The target was a phage protein with this sequence: MTMICAKEFAEWLRHRFSSDTKGVSLTREDVNHLTGRQRLDPGFVNDVHYELMQYGMAFVTDTSRENFYLIPVSQAENWRERLEYHFEKELFCNIIPIEKSG

The starting binder was an antibody Fv, made of heavy-chain (HC) and light-chain (LC) variable domains: VH: QVQLVQSGAEVKKPGASVKVSCKASGYTFTRHNMHWVRQAPGQGLEWMGYIYPDDGGTNYHQNFKDRVTMTRDTSISTAYMELSRLRSDDTAVYYCARGSQSAVLAYLFDPWGQGTTVTVSS VL: DIVMSQSPSSLSASVGDRVTITCKSSQSVTDSMVGMKLLAWYQQKPGKSPKLLIYWGSKLYSGVPDRFSGSGSGTDFTLTISSLQPEDFATYYCQQYYTGATFGQGTKLEIK

Modelled complex:
């Protein structure tokens, strides 16, 4: 399997899960498998997040970096509550889009 | 150990309803979809639908949508599947099966319950 | 629904044999962009529930012996058992999980 770049993975996520208006979660193992990577460096994760922000979506991880979340920006507070309730973990602070215009 | 333990066998008449329970243990019940899959005698496996125990949201296969109701009780980690207006061709073993918490593996099933035989006969 | 077809419906084999079971889907269950195969194989023994063997088309599930292997892409997939053991006589199902869940009709593997 060929390693794919952040832009390609972001586009795949958007296409695959576009009808999931409340967001979805993925494991690190799944993201590794989907991207052809053995390790996910923070730069890659941030690049995927950046690419998705233009579509009103965020790609974030929990403090353990074992779970990743693809969420619409409009659902960010709902997901924060869900993550803290079910995973007993705080959401990373990269949910809020810096360059998204509204 | 992750386990799914289902209620016992049922014998029903046509037109009745059956409610099968599935008690989960060994994992966080609310983090995984619970799927229901049936197997008619000598036949293959047929997916019926799922419930997400956290919010009770359901997704039913079109063939069962009008007759199936899936519920859960999070306080006892138990999922339920009720099938109404039973017909003789609903005779099958009904399984609960845990889906992955990952969205891409949501329809990958491990473990399965032991199965509940439902027999519908006059 | 994506229809899954298995071949053969049944076969007889001896301990030590190499066995191949095929599974064909009515449309691709391989994602063209990431090349990922959303296909699984299950083993079911009489009176028991199914047991996951392989997912991602070729990845062995934890605890599954390495005599089991999966291959294929697109619409055509294969389960291979390289050297049959007595405990391998069962019915095998393929399952797509690309959109929803649909299963093949099963392949019954019997001792000769």
């Amino acid at each position: 399997m060929t390693m794919i770049c952040a832009k390609e993975f972001a586009e795949w996520l958007r296409h695959r899960f576009s009808s999931d208006t409340k967001g979805v979660s993925l494991t690190r193992e799944d993201v590794n498998h989907l991207t052809g990577r053995q390790r996910l460096d923070p730069g890659f994760v941030n690049d995927v997040h950046y690419e998705l922000m233009q579509y009103g979506m965020a790609f974030v991880t929990d403090t353990s970096r074992e779970n990743f979340y693809l969420i619409p920006v409009s659902q960010a507070e709902n997901w924060r509550e869900r993550l803290e309730y079910h995973f007993e973990k705080e959401l990373f602070c990269n949910i809020i889009p810096i360059e998204k215009s509204g | 150990q992750v386990q799914l333990v289902q209620s016992g066998a049922e014998v029903k008449k046509p037109g009745a309803s059956v409610k099968v329970s599935c008690k989960a243990s060994g994992y966080t019940f609310t983090r995984h979809n619970m799927h229901w899959v049936r197997q008619a005698p000598g036949q293959g496996l047929e997916w019926m639908g799922y419930i997400y125990p956290d919010d009770g949201g359901t997704n039913y296969h079109q063939n069962f949508k009008d007759r199936v109701t899936m519920t859960r009780d999070t306080s006892i980690s138990t999922a339920y599947m009720e099938l109404s207006r039973l017909r003789s061709d609903d005779t099958a073993v009904y399984y609960c099966a845990r889906g992955s918490q990952s969205a891409v593996l949501a329809y990958l099933f491990d473990p399965w319950g032991q199965g509940t035989t439902v027999t519908v006969s006059s | 629904d994506i229809v899954m077809s298995q071949s053969p419906s049944s076969l007889s084999a001896s301990v030590g044999d190499r066995v191949t079971i095929t599974c064909k889907s009515s449309q691709s269950v391989t994602d063209s962009m990431v090349g990922m195969k959303l296909l699984a194989w299950y083993q079911q023994k009489p009176g028991k529930s199914p047991k996951l063997l392989i997912y991602w088309g070729s990845k062995l599930y934890s605890g599954v012996p390495d005599r089991f292997s999966g291959s294929g892409s697109g619409t055509d997939f294969t389960l291979t058992i390289s050297s049959l053991q007595p405990e391998d006589f069962a019915t095998y199902y393929c399952q797509q999980y690309y959109t929803g869940a649909t299963f093949g009709q099963g392949t019954k593997l019997e001792i000769k």

The site on the target combined a strand, Val24 to Thr27, with helices bearing the hydrophobic Trp12, Phe17 and Leu34 and the charged Arg16, Glu29, Asp30 and Arg82. In the starting complex, CDR-H3 ran against the strand, CDR-L1 gathered around Trp12, and CDR-H2 reached Arg82.

Binder residues here always carry HC or LC, and untagged residues belong to the target. Numbering is sequential along each chain and follows no antibody scheme. All structures and binding changes were computed, not measured in the lab. Each design was built on and compared with the best so far, called the reference, which at first was the starting Fv.

The first design combined HC Asp54Ile in CDR-H2 with LC Tyr98Thr in CDR-L3. The aspartate had formed a salt bridge with Arg82, and the tyrosine a backbone hydrogen bond with Arg16. Predicted affinity was about the same, so the reference stayed. HC Ile54 lay against His86 and Glu88, perhaps making up for the lost bridge, while LC Thr98 kept the backbone bond.

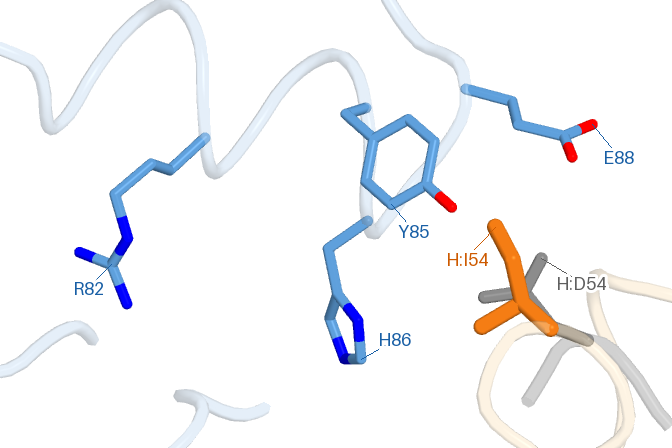
HC Asp54Ile is shown with Arg82, His86 and Glu88, with the old side chain gray, the new one orange and target residues blue. Here and below, any dashes link polar atoms that lie close in one sampled model; the discussion ignores those that don't recur across predictions.

Next came HC Val104Asn and LC Asp31Val. The CDR-H3 valine had nestled among Trp12, Leu26, Asp30 and Leu34, and the CDR-L1 aspartate had rested on Trp12 and hydrogen-bonded to it. Predicted affinity decreased, and the model could not place the binder reliably. A polar amide in a greasy patch could have been responsible, as could the loss of a hydrogen-bond acceptor beside the tryptophan.

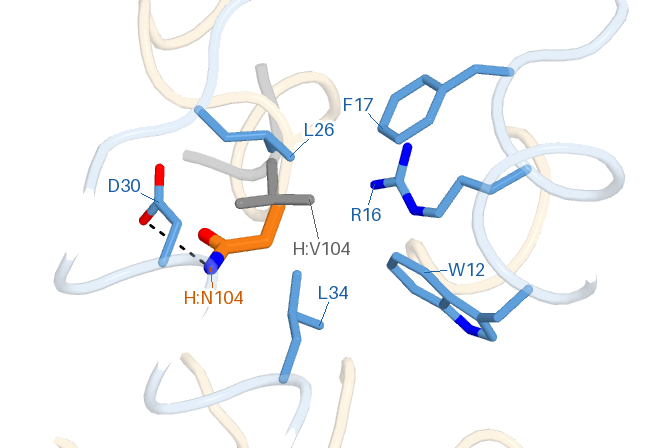
HC Val104Asn is shown among Trp12, Phe17, Leu26 and Leu34.

LC Tyr98Arg, on its own, changed the residue whose backbone bonded to Arg16. This design scored below the reference. No dependable structure emerged, but repulsion between the new arginine and Arg16 was a plausible cause.

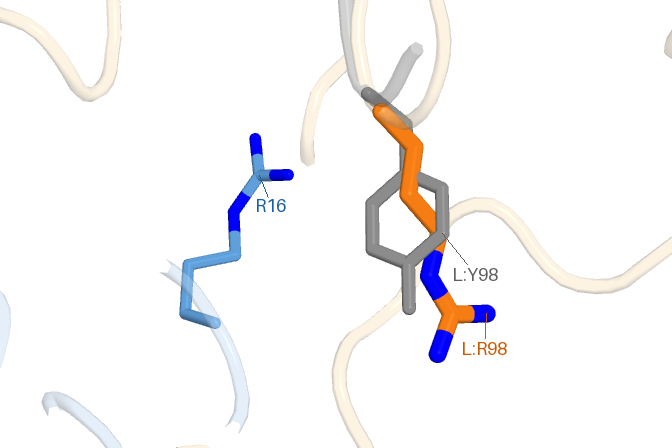
LC Tyr98Arg is shown beside Arg16.

HC Asp54Ile was then paired with HC Leu105Ile, replacing the salt-bridge partner of Arg82 and a leucine that leaned on Asp30. Predicted binding was essentially unchanged. HC Ile54 again met His86 and Glu88, and HC Ile105 still touched Asp30, suggesting that this contact tolerated a differently branched side chain.

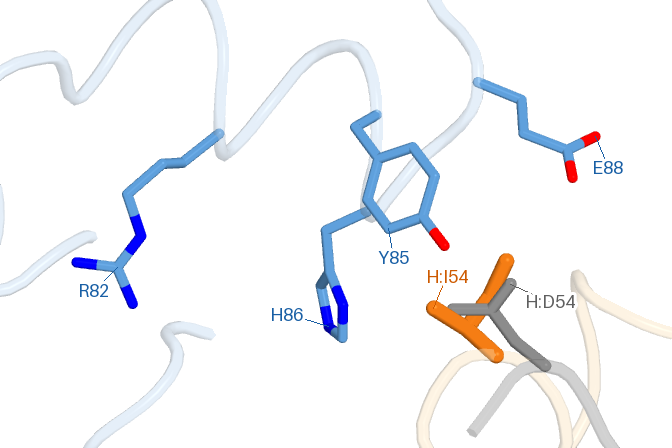
HC Asp54Ile is shown with Arg82, Tyr85, His86 and Glu88.

In CDR-L1, LC Val34Phe and LC Met36Leu altered two residues that lay against Trp12, with the methionine also reaching Leu34 of the target. Predicted affinity was lower, and the binding geometry was uncertain. A bulky ring, or a branched side chain in place of a flexible one, may have fitted poorly around the tryptophan.

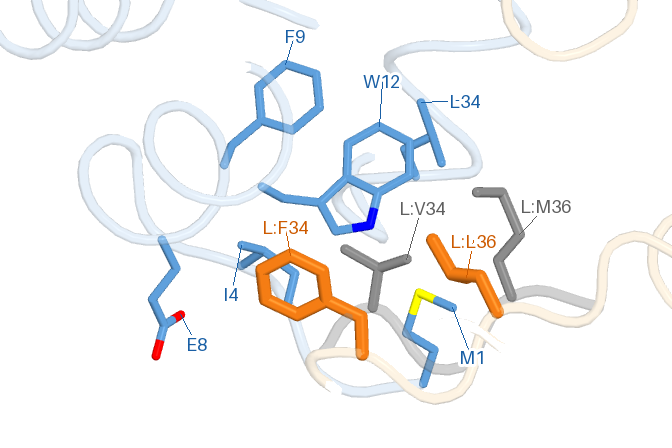
LC Val34Phe and LC Met36Leu are shown near the target's Phe9, Trp12 and Leu34.

LC Asp31Glu lengthened the hydrogen-bond partner of Trp12, while LC Tyr97Arg replaced a CDR-L3 residue that only grazed Arg16. By the model, this design was less likely to bind. Its placement was unreliable, leaving two possibilities open: the longer acid may have missed the tryptophan, or Arg16 may have repelled the added positive charge.

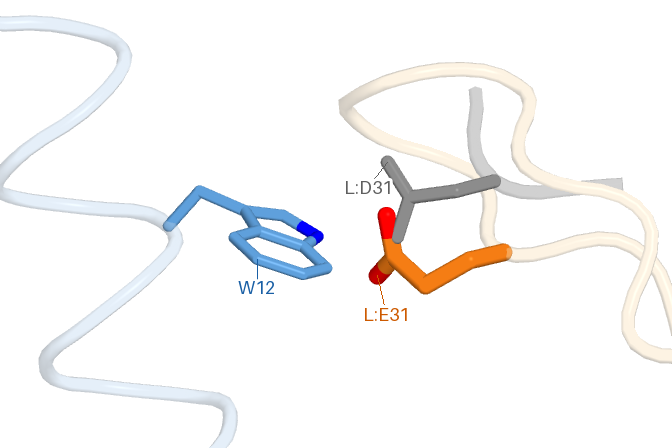
LC Asp31Glu is shown beside Trp12.

Another design joined HC Thr30Gln, at a CDR-H1 position without a lasting contact, to HC Val104Tyr, in the patch formed by Trp12, Leu26, Asp30 and Leu34. Predicted binding was reduced, and the model settled on no clear complex. The likelier cause was the tyrosine, which may have been too large for the valine's space.

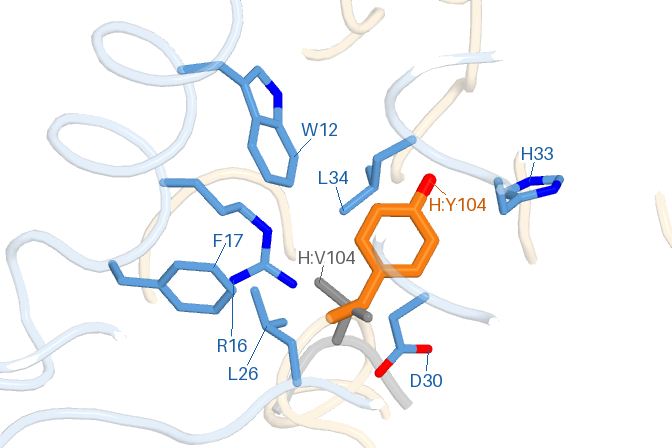
HC Val104Tyr is shown among Trp12, Phe17, Leu26, His33 and Leu34.

LC Val29Ile in CDR-L1 and LC Tyr61His in CDR-L2 changed two residues that had no consistent contact with the target. The design scored about level with the reference. Neither new side chain engaged the target, and although HC Val104 lost touch with Asp30, that seemed to matter little.

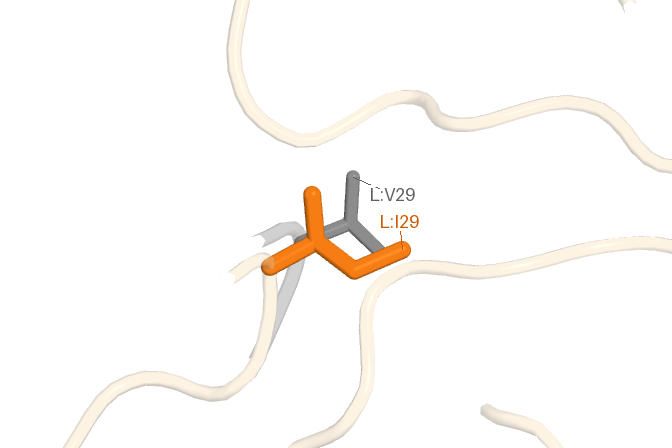
LC Val29Ile is shown with no target residue close enough to draw.

LC Asp31Asn and LC Tyr98Met followed, at the positions hydrogen-bonded to Trp12 and Arg16, respectively. Predicted affinity decreased, with no trustworthy structure to inspect. Asparagine has nearly the shape of aspartate but no charge, so the carboxylate itself may have mattered, though the methionine could also have contributed.

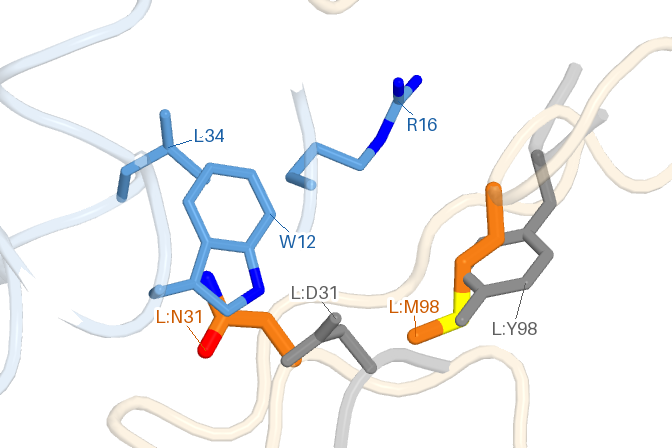
LC Asp31Asn and LC Tyr98Met are shown with Trp12, Arg16 and Leu34.

HC Tyr52Asp and HC Gln101Pro came next. The CDR-H2 tyrosine had hydrogen-bonded to Arg82, and the CDR-H3 glutamine had made a backbone hydrogen bond to Ser25. Predicted affinity was much higher, and this design became the reference. HC Asp52 had no steady partner and HC Pro101 simply kept the bond to Ser25, so these contacts did not explain the gain. Proline restricts the backbone and may have held CDR-H3 in a shape suited to the strand.

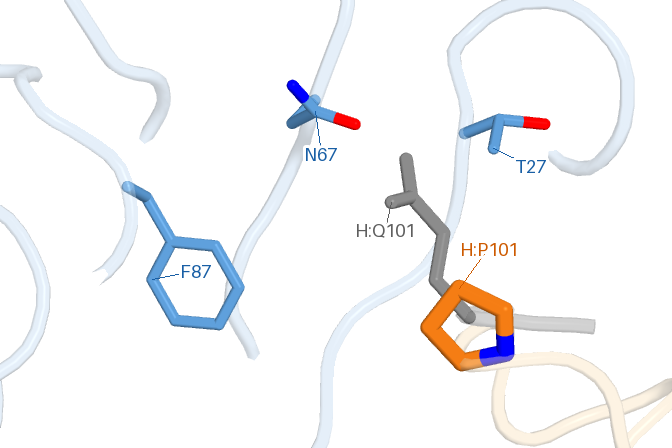
HC Gln101Pro is shown with Thr27, Asn67 and Phe87.

In the new reference, HC Asp55 formed a salt bridge with Lys22. HC Asp55Ser was tried together with HC Pro101Gln, which returned glutamine to the position bonded to Ser25. The pair scored below the reference. HC Ser55 made no regular contact, and HC Gln101 only brushed Ser25. Both the bridge and the proline's stiffness could have been useful, but this design did not separate them.

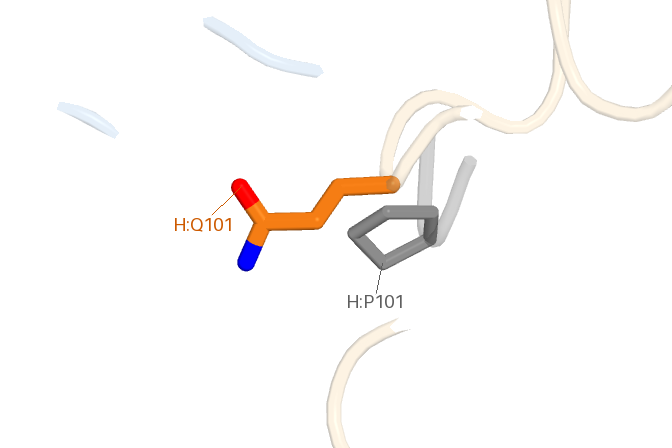
HC Pro101Gln is shown with no target residue near enough to draw.

HC Thr30Leu changed a residue with no stable contact, and LC Tyr98Glu changed the backbone partner of Arg16. Predicted affinity held roughly steady, and neither mutation was kept. HC Leu30 remained unengaged, LC Glu98 formed a salt bridge with Arg16, and HC Asp52 gained one with Lys22. Surface salt bridges often barely repay the cost of shedding water, which may be why these brought no clear benefit.

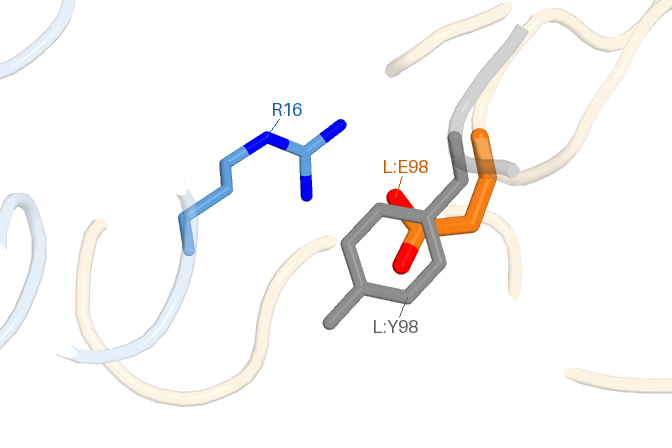
LC Tyr98Glu is shown beside Arg16.

HC Val104Ile enlarged a residue that, in this reference, touched Leu26 and Asp30, and LC Asp31Phe replaced the acid bonded to Trp12. Predicted affinity decreased sharply, and the binder had no well-defined position. Phenylalanine could not have supplied the aspartate's hydrogen bond, and either larger side chain may have crowded the interface.

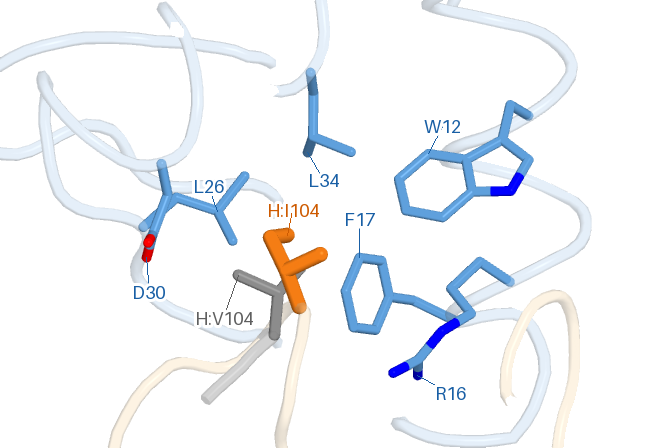
HC Val104Ile is shown among Trp12, Phe17, Leu26 and Asp30.

LC Asp31Val, at the Trp12 contact, was then combined with LC Tyr55Arg, at a framework position that lightly touched Glu29. By the model, the result was far less likely to bind, and no reliable complex was obtained. Losing the bond to Trp12 would fit the earlier designs, although the framework arginine might have done harm of its own.

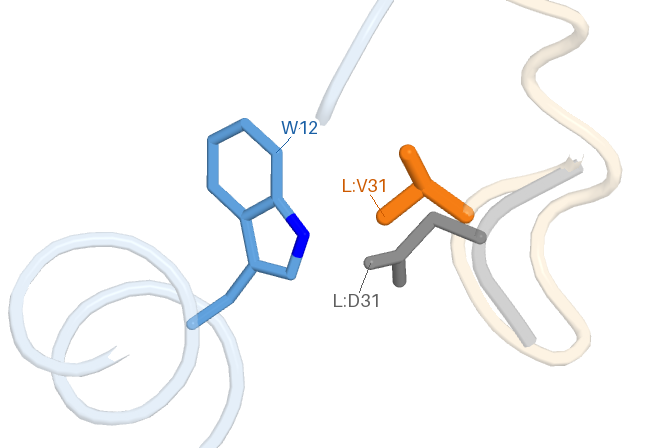
LC Asp31Val is shown beside Trp12, with the variant laid onto the reference's pose.

The single mutation LC Gly35Ser added a side chain at a CDR-L1 position that had no persistent contact. Predicted affinity increased, and the serine was carried into a new reference. LC Ser35 touched Met1 and made a backbone-to-backbone hydrogen bond with the target's Leu34. Nearby, LC Val34 gained contact with Phe9, while LC Asp31 kept its bond to Trp12 but no longer rested on it. The serine probably helped by subtly reseating the loop.

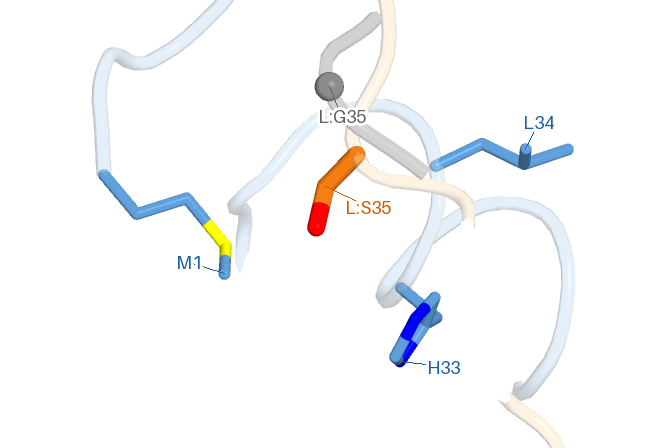
LC Gly35Ser is shown with the target's Met1, His33 and Leu34.

HC Gly57Asp and LC Leu38Phe replaced a CDR-H2 glycine with no regular partner and a CDR-L1 leucine that skimmed Arg16. Predicted binding was improved, and both mutations entered the reference. HC Asp57 formed a salt bridge with Lys22, while LC Phe38 lightly touched Trp12 and Arg16. HC Val104 gained contact with Trp12 and Phe17, and LC Asp31 rested on Trp12 again, but the contacts gained with LC Ser35 disappeared. Charge pairing, snugger central packing or both could have accounted for the improvement.

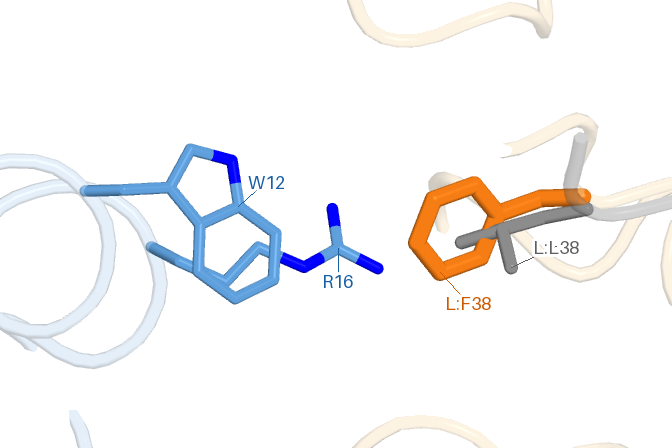
LC Leu38Phe is shown with Trp12 and Arg16, with the old binder laid onto the new pose.

HC Asp55Leu and LC Asp31Leu put leucines in place of the acids that bridged to Lys22 and hydrogen-bonded to Trp12. This design scored far below the reference. HC Leu55 lay against Lys22 and LC Leu31 against Ile4 and Trp12, but the binder shifted. CDR-H3 picked up contacts with Arg16, while HC Pro101 lost Ser25, HC Ala103 lost Val24, and HC Asp54 lost its bridge to Arg82. One or both of the replaced acids probably helped keep the binder in register.

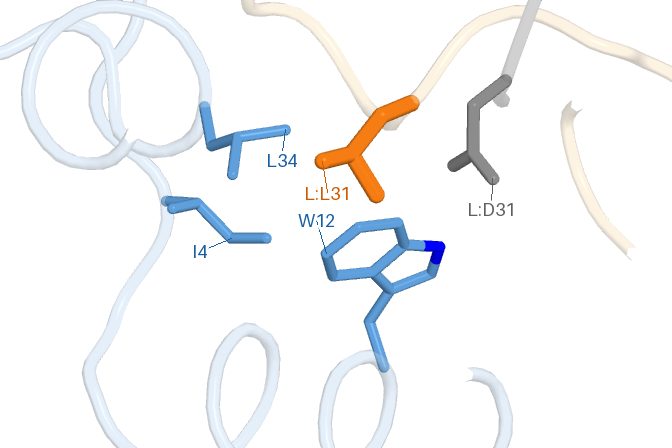
LC Asp31Leu is shown with the target's Ile4, Trp12 and Leu34.

LC Ser35Glu changed a serine that by then had no steady contact. Predicted affinity was about the same, and the reference was retained. LC Glu35 hydrogen-bonded to Thr2, but a bond so near the end of the target chain may have been too mobile to add much.

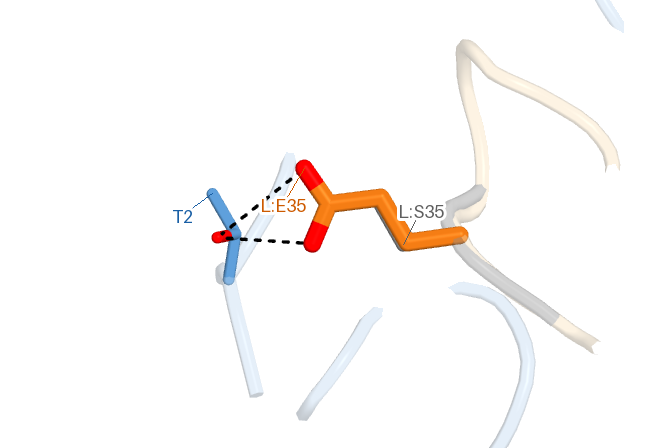
LC Ser35Glu is shown beside Thr2.

The best design overall therefore carried HC Tyr52Asp, HC Gly57Asp, HC Gln101Pro, LC Gly35Ser and LC Leu38Phe. Its interface was modelled with confidence, and its predicted affinity was far higher than that of the start.

Its sequence was: VH: QVQLVQSGAEVKKPGASVKVSCKASGYTFTRHNMHWVRQAPGQGLEWMGYIDPDDGDTNYHQNFKDRVTMTRDTSISTAYMELSRLRSDDTAVYYCARGSPSAVLAYLFDPWGQGTTVTVSS VL: DIVMSQSPSSLSASVGDRVTITCKSSQSVTDSMVSMKFLAWYQQKPGKSPKLLIYWGSKLYSGVPDRFSGSGSGTDFTLTISSLQPEDFATYYCQQYYTGATFGQGTKLEIK

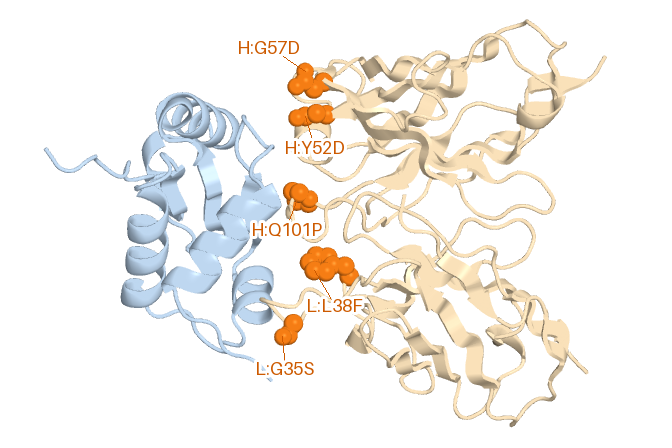
The final complex is shown with the target pale blue, the binder pale orange and the side chains that differ from the start as orange spheres.

What did this target want from a binder? At the centre, the predictions favored a CDR-H3 of compact residues, with HC Pro101 and HC Ala103 making backbone bonds to Ser25, HC Ser102 bonding to Asp30, and HC Val104 filling the hydrophobic patch. Around Trp12 they favored the nonpolar LC Met33 and LC Val34, with LC Met36 nearby, and a short acid, LC Asp31. Every design that replaced this acid scored lower, although each also carried a second mutation.

At the rim, the predictions favored complementary charge: HC Asp52, HC Asp55 and HC Asp57 around Lys22, HC Asp54 facing Arg82, and LC Lys59 facing Glu29. Not every salt bridge counted, since isoleucine could stand in at HC 54 and an added bridge to Arg16 brought no evident gain. Serine was preferred to glycine at LC 35, where glutamate did about as well as serine. The predictions argued against arginine at LC 98, beside Arg16, and, less directly, against polar or larger residues at HC 104, extra bulk at LC 34, and giving up the acids at LC 31 and HC 55.